The starting design is a 123-residue nanobody that sits against a bacterial YgiT-type zinc finger, using all three CDR loops and part of its framework.

Target sequence: MKCPICKHGNTHQGVASITLERGSSTMMFKNVPAEVCENCGEAYHDAKITRSLLEQANQAAQHGVELDVRRYATA

Starting nanobody: QVKLEESGGGSVQAGGSLRLSCAASGHISSIYSMGWFRQVPGKEREGVARIRSGGGSTWYADSVRDRFTISQDNAKNTVYLQMNSLKLEDTAIYYCTLLEWDPDGGTILERVWGQGTQVTVSS

Modelled complex:
Amino acid sequence: MKCPICKHGNTHQGVASITLERGSSTMMFKNVPAEVCENCGEAYHDAKITRSLLEQANQAAQHGVELDVRRYATA
Amino acid sequence: QVKLEESGGGSVQAGGSLRLSCAASGHISSIYSMGWFRQVPGKEREGVARIRSGGGSTWYADSVRDRFTISQDNAKNTVYLQMNSLKLEDTAIYYCTLLEWDPDGGTILERVWGQGTQVTVSS
Repeated sequence: MKCPICKHGNTHQGVASITLERGSSTMMFKNVPAEVCENCGEAYHDAKITRSLLEQANQAAQHGVELDVRRYATA
Repeated sequence: QVKLEESGGGSVQAGGSLRLSCAASGHISSIYSMGWFRQVPGKEREGVARIRSGGGSTWYADSVRDRFTISQDNAKNTVYLQMNSLKLEDTAIYYCTLLEWDPDGGTILERVWGQGTQVTVSS
């Protein structure tokens, strides 16, 4: 797709990490599928994926996790 | 509102090094990414490097890969661009940028730009 931020490049499939903070809890998710802009490198995630990761971060915070790093997995 | 302040630009001979800094101040929401663009007069602005918040994924333009390194401080409010093995074609105005987002809605909220800092590489 055309990059919505720089408006000059097209995006291509790739991966990027997301860090989500909830109070004192920090969750990093690695290898998350993304569309990555060829011109500026900005990465965009599907809203369904972002919503799922946020739910995981909320659950981790409720269980007292202060810091965790996870790899994204589809199955 | 968020304000970006760049520093570290200047003149250097080819093969030399410079380190750019960009400090964000003001009310900072959740940061999606920080990064650098550059522009040579008469050409389109191009991305140079980008780092995802929390010391995550980095991205580099092919023309600077392995010569430039982007990093972020522990507070996540400052990014650095270490520029090594500088070439004449690296001469440009370098702009710092920051993207804010609302992770609850998955919405990118605001892009902030610095005023730019000149980097000049000479033979």

Numbering is sequential along each chain, with no antibody scheme. CDR2 lies along the target's Ala16 to Thr19, CDR1 meets its Glu42, and CDR3 covers its hydrophobic Ile5, Ile18, Leu20 and Tyr44. The binder's Phe37, Gly47 and Trp59 hold the target loop around Cys40. All structures and effects here come from comparing computed models, and none is measured. Each round modifies the reference, meaning the best design so far.

Round 1 tries S33Y/S53I. The binder's Ser33 hydrogen-bonds to target Glu42, and its Ser53 backbone to target Thr19. Predicted affinity decreases sharply, and the model cannot place the variant reliably. Bulky side chains may not fit where these serines sit.

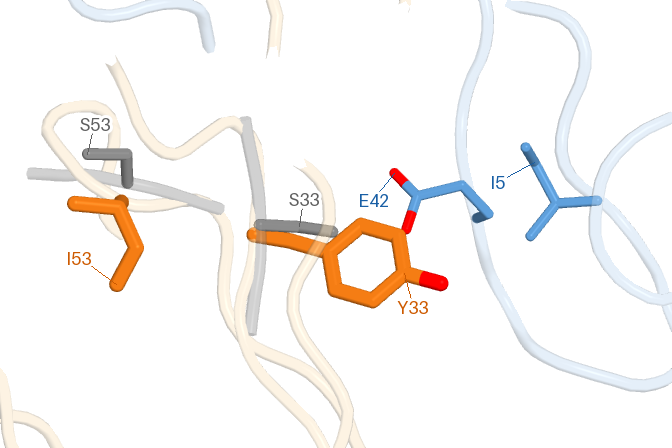
S33Y/S53I is overlaid on the reference pose near target Ile5 and Glu42, with old side chains gray, new ones orange and target residues blue. Dashes in these pictures mark polar contacts in a single prediction; the text follows the consensus of the predictions, so the two can differ.

Round 2, Y32N/G55V/D104L, replaces a tyrosine that rests on target Glu42 and bonds to the Ala43 backbone, a glycine grazing target Met28, and an aspartate paired with target Arg22. The calculation strongly disfavors it. No dependable pose emerges, so the lost salt bridge is only one possible cause.

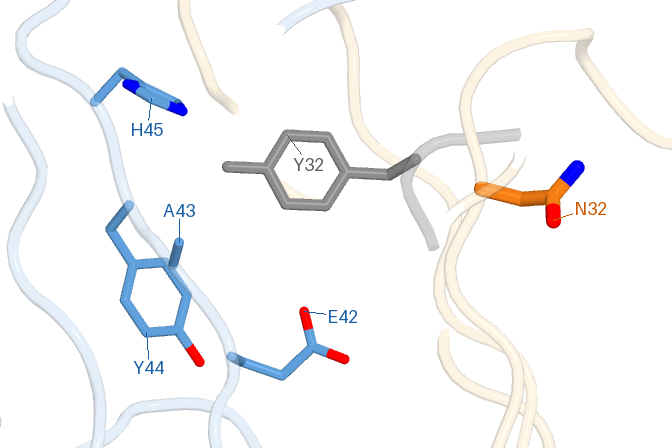
Y32N is shown with target Glu42, Ala43, Tyr44 and His45.

In round 3, Y32R/S57I/L99M changes that tyrosine again, plus a serine touching target Ala16 and Ser17 and a leucine against target Ile5 and Glu42. By the model, this variant is far less likely to bind. Its placement is uncertain, leaving no contacts to explain why.

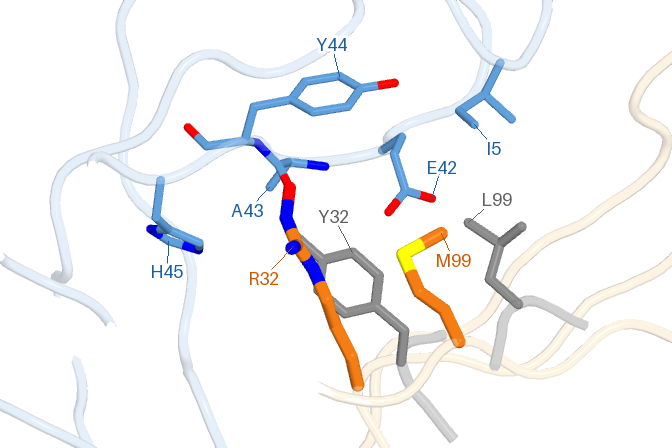
Y32R/L99M appears beside target Ile5 and Glu42 through His45.

Round 4 makes S33R/G54R/I108V. In the binder, Ser33 bonds to target Glu42, Gly54 brushes target Thr19 and Met28, and Ile108 leans on target Tyr44. The set is expected to reduce affinity greatly. The complex is unresolved, but two long arginines could crowd sites that held very small residues.

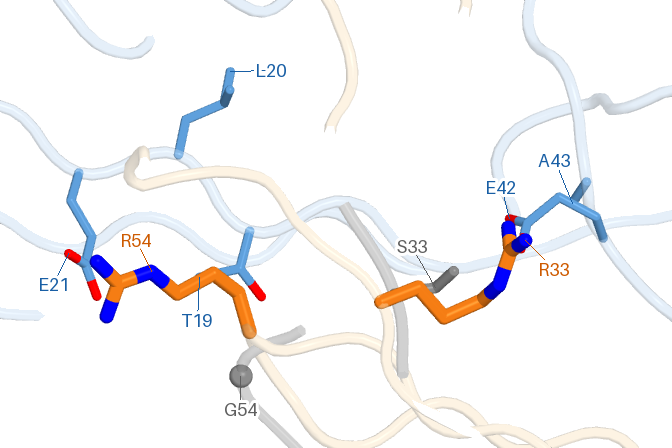
S33R/G54R is overlaid on the reference pose near target Thr19, Glu21 and Glu42.

Round 5, G54S/W101R/R111I, alters the same glycine, a tryptophan covering target Ile18 and Leu20, and an arginine against target Ile5. The variant is predicted to bind much worse and has no trustworthy pose. A charge may be poorly suited to the tryptophan's hydrophobic surroundings.

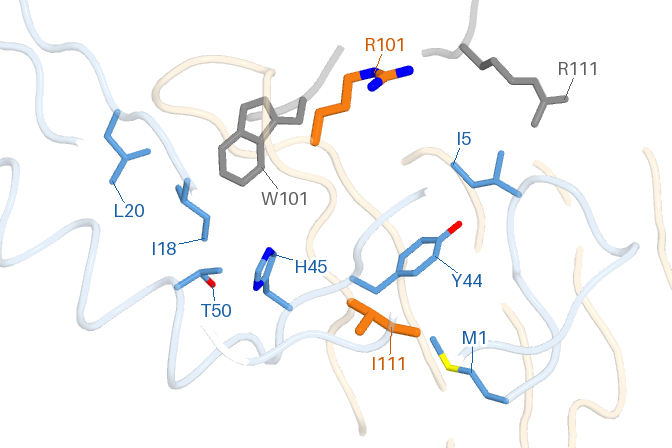
W101R/R111I is drawn with target Ile5, Ile18, Leu20 and Tyr44.

Round 6 stays within CDR3: W101Y/D104S/I108N replaces the residues meeting the target's Ile18 and Leu20, Arg22, and Tyr44, respectively. Predicted affinity falls steeply. The model finds no convincing arrangement, perhaps because hydrophobic surface and a charge pair are given up together.

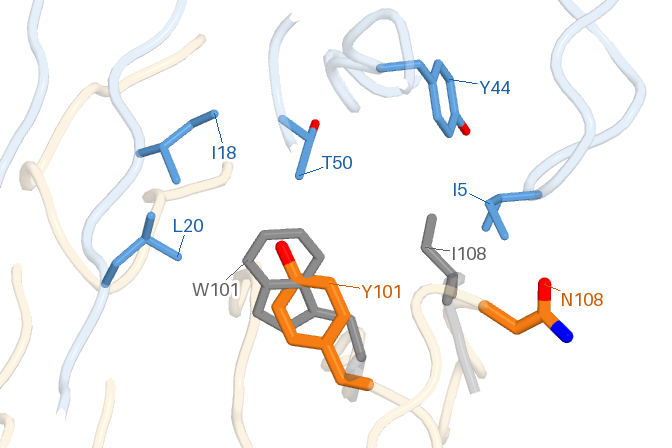
W101Y/I108N is overlaid on the reference pose by target Ile18, Leu20 and Tyr44.

With S33A/I108W, round 7 changes the serine bonded to target Glu42 and the isoleucine on target Tyr44. The calculation heavily disfavors the pair and leaves its position in doubt. Either the missing hydroxyl or the large new ring could be responsible.

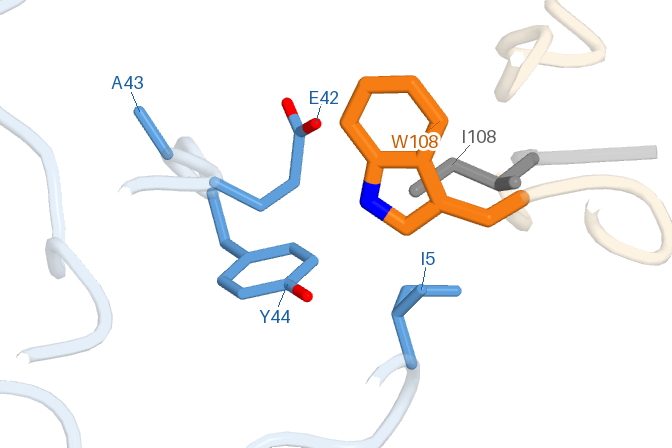
I108W is overlaid on the reference pose near target Ile5, Glu42 and Tyr44.

Round 8 tests G54N/W101L, at the glycine near target Thr19 and Met28 and the tryptophan over target Ile18 and Leu20. Binding is predicted to be far worse, with no reliable pose. Glycine permits unusual backbone angles, which the CDR2 turn may need.

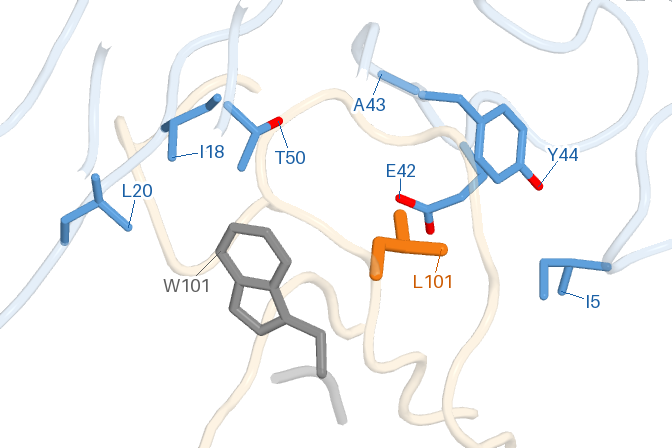
W101L is overlaid on the reference pose among target Ile18, Leu20 and Tyr44.

Round 9, R50F/S53N/L99F, replaces an arginine bonded to the target's Gly41 backbone, the serine at target Thr19, and the leucine on target Ile5 and Glu42. Predicted affinity decreases greatly. No clear geometry results, though two new rings near target Gly41 and Glu42 might crowd that polar patch.

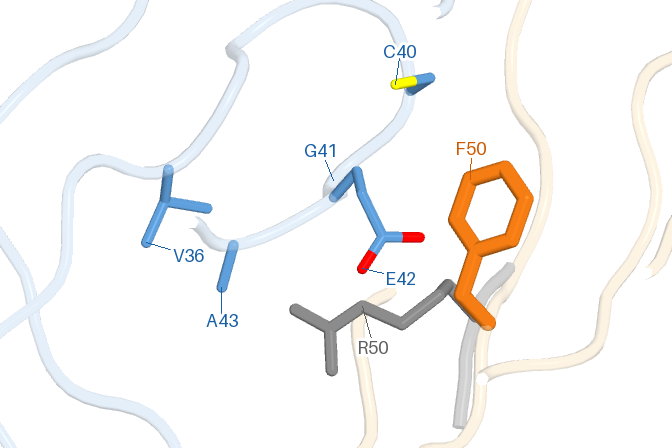
R50F is overlaid on the reference pose beside target Cys40, Gly41 and Glu42.

Round 10 brings S53G/G106R, changing the serine at target Thr19 and a glycine that skims target Thr50. Predicted affinity is essentially unchanged, so the starting design remains the reference. The binder's Gly53 keeps the backbone bond, which needs no side chain, and its Arg106 reaches target Ala47. Among other shifts, binder Tyr32 loses its contacts and binder Arg50 pairs with target Glu42, so gains and losses may cancel.

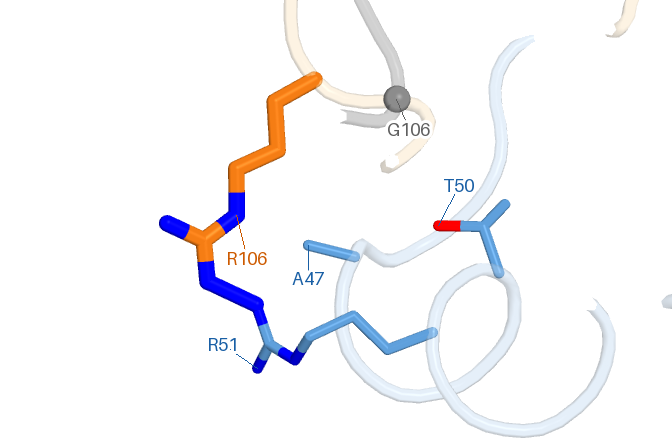
G106R is shown with target Ala47, Thr50 and Arg51.

In round 11, S33G/S57R/D104K alters the partners of the target's Glu42, Ala16 and Ser17, and Arg22. The model rates binding much less likely and offers no firm pose. Lysine could repel target Arg22, and the hydroxyl serving target Glu42 is again missing.

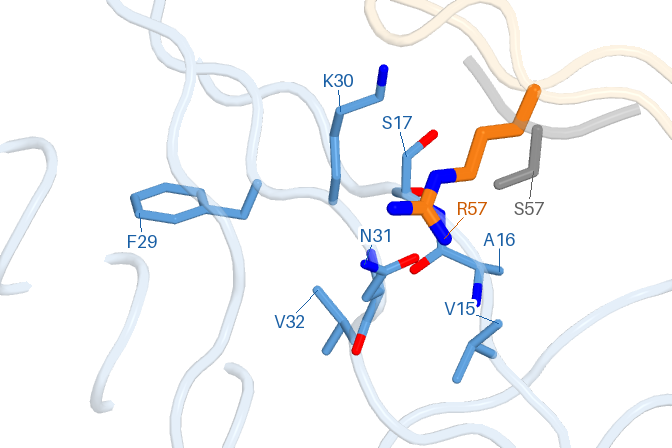
S57R is overlaid on the reference pose near target Val15, Ala16, Ser17 and Lys30.

Round 12 combines S57T/L99S/W101L. The outgoing serine meets target Ala16 and Ser17, the leucine target Ile5 and Glu42, and the tryptophan target Ile18 and Leu20. Predicted affinity increases, and this variant becomes the reference. Binder Thr57 keeps the old contacts and adds a hydrogen bond to target Ser17, while binder Ser99 bonds to target Glu42, plausibly suiting a carboxylate better than leucine does. The new Leu101 only grazes target Ala43, but binder Ile31 takes over the tryptophan's patch. Binder Tyr32 again loses its contacts, suggesting they are dispensable. W101L also appears in round 8, so its companions evidently matter.

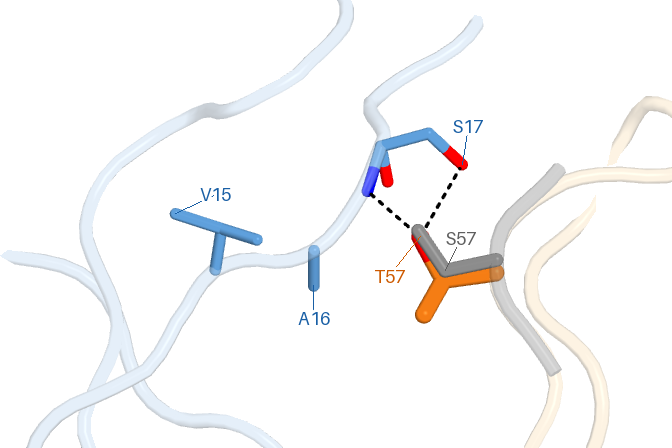
S57T is drawn beside target Val15, Ala16 and Ser17.

Round 13 applies S30D/S53G. The first serine lightly touches the target from Thr19 to Arg22, and the second bonds through its backbone to target Thr19. The calculation favors the pair, and both are carried forward. Binder Asp30 lies against target Leu20 and forms a salt bridge with target Arg22, while the glycine merely brushes target Thr19. The charge pair is a plausible source of the gain, although S30D is not tested alone.

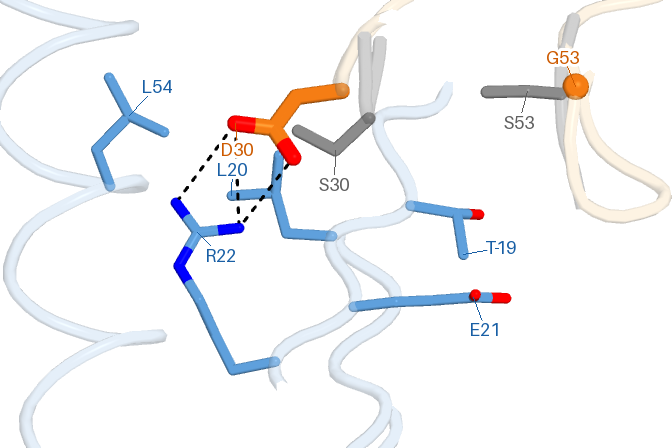
S30D/S53G appears with target Thr19 through Arg22 and Leu54.

Round 14 introduces I108K/R111Y. In the current reference, the isoleucine touches target Ile5, Glu42 and Tyr44, and the arginine rests on target Ile5 and pairs with target Glu42. These replacements are expected to enhance affinity and join the reference. Binder Tyr111 covers target Ile5 and Cys40 and hydrogen-bonds to target Glu42. The lysine makes no lasting contact, while binder Leu101 settles onto target Glu42 and Tyr44. Tyrosine probably suits this mixed nonpolar and acidic site, though the repacking may contribute too.

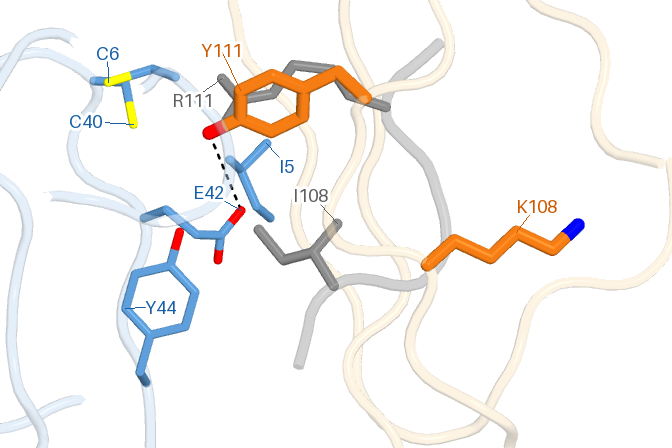
I108K/R111Y is shown with target Ile5, Cys40, Glu42 and Tyr44.

Round 15, I31Q/S99L, replaces an isoleucine now against target Ile18 and Thr50 and the serine bonded to target Glu42. The variant is predicted to bind far worse and is set aside. The glutamine shifts to target Leu20, the leucine regains its packing on target Ile5 and Glu42, and binder Asp30 slips off target Leu20 and Leu54. Both may be mismatches, putting a polar group on hydrophobic surface and a hydrocarbon against a charge.

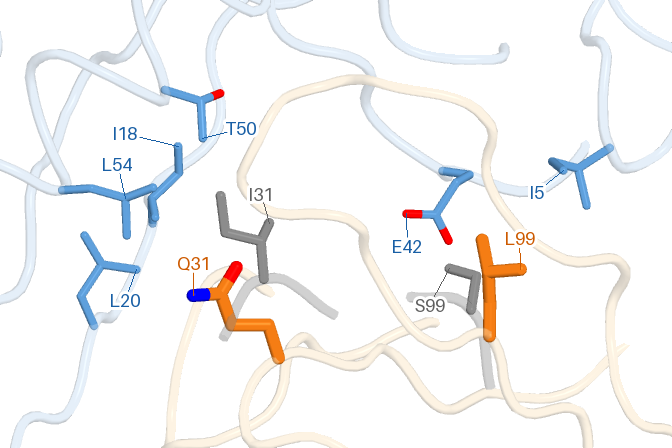
I31Q/S99L is drawn among target Ile5, Ile18, Leu20 and Glu42.

Round 16 makes G53T/G54D/Y111P. The glycines lightly touch the target at Thr19, the second also at Met28, and the tyrosine engages target Ile5, Cys40 and Glu42. Predicted affinity drops sharply, so the reference stands. The threonine finds no stable partner, the aspartate meets target Ser17, and the proline retains only target Ile5. The binder's Arg52 and Thr57 each lose a hydrogen bond to target Ser17. A disturbed CDR2 and the missing tyrosine probably share the cost.

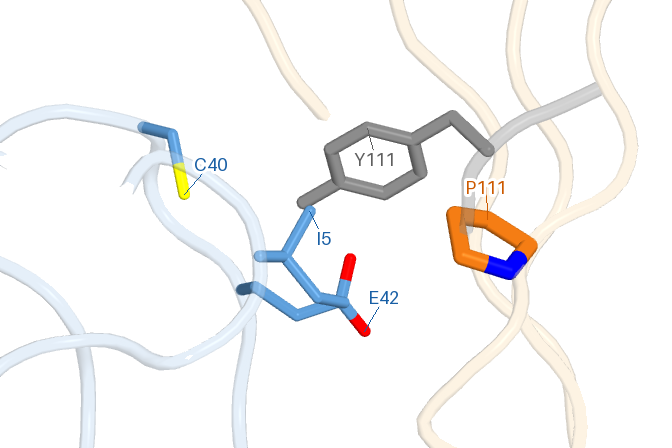
Y111P appears beside target Ile5, Cys40 and Glu42.

The best design overall comes from round 14 and carries S30D/S53G/S57T/L99S/W101L/I108K/R111Y. It is predicted to bind far better than the start, with moderate confidence in its modelled interface.

Final nanobody: QVKLEESGGGSVQAGGSLRLSCAASGHISDIYSMGWFRQVPGKEREGVARIRGGGGTTWYADSVRDRFTISQDNAKNTVYLQMNSLKLEDTAIYYCTLSELDPDGGTKLEYVWGQGTQVTVSS

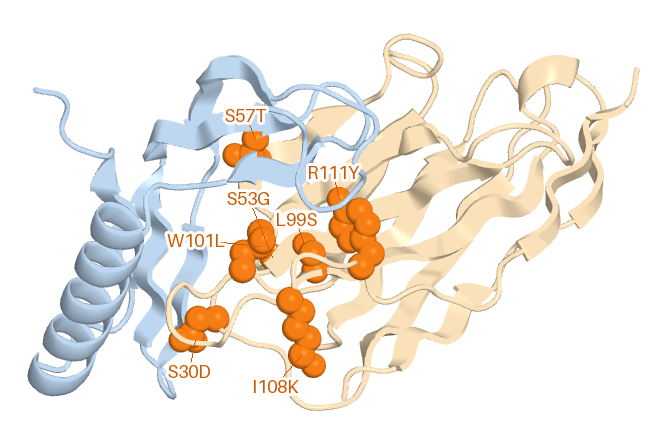
The final complex shows the target in pale blue and the binder in pale orange, with side chains that differ from the start as orange spheres.

Against this target, the predictions favor surrounding its Glu42 with polar partners: hydroxyls from the binder's Ser33, Ser99 and Tyr111, and a positive charge from its Arg50. They favor acidic binder residues at 30 and 104, facing target Arg22 and Arg51 in the final model, and a small hydroxyl side chain at binder position 57 beside target Ser17. Nonpolar packing comes from the binder's Ile31, Leu101, Pro103 and Leu109, on the target's Ile18, Tyr44, Leu54 and Ile5, respectively. The binder's aromatic Phe37, Trp59 and Tyr111 gather around target Cys40.

The predictions argue against replacing the binder's Ser33 or Gly54, enlarging its residue 53, removing its charge at 104, or putting a bulky hydrophobic residue at its position 99. Because every round changes several residues, each of these preferences is an inference from combinations.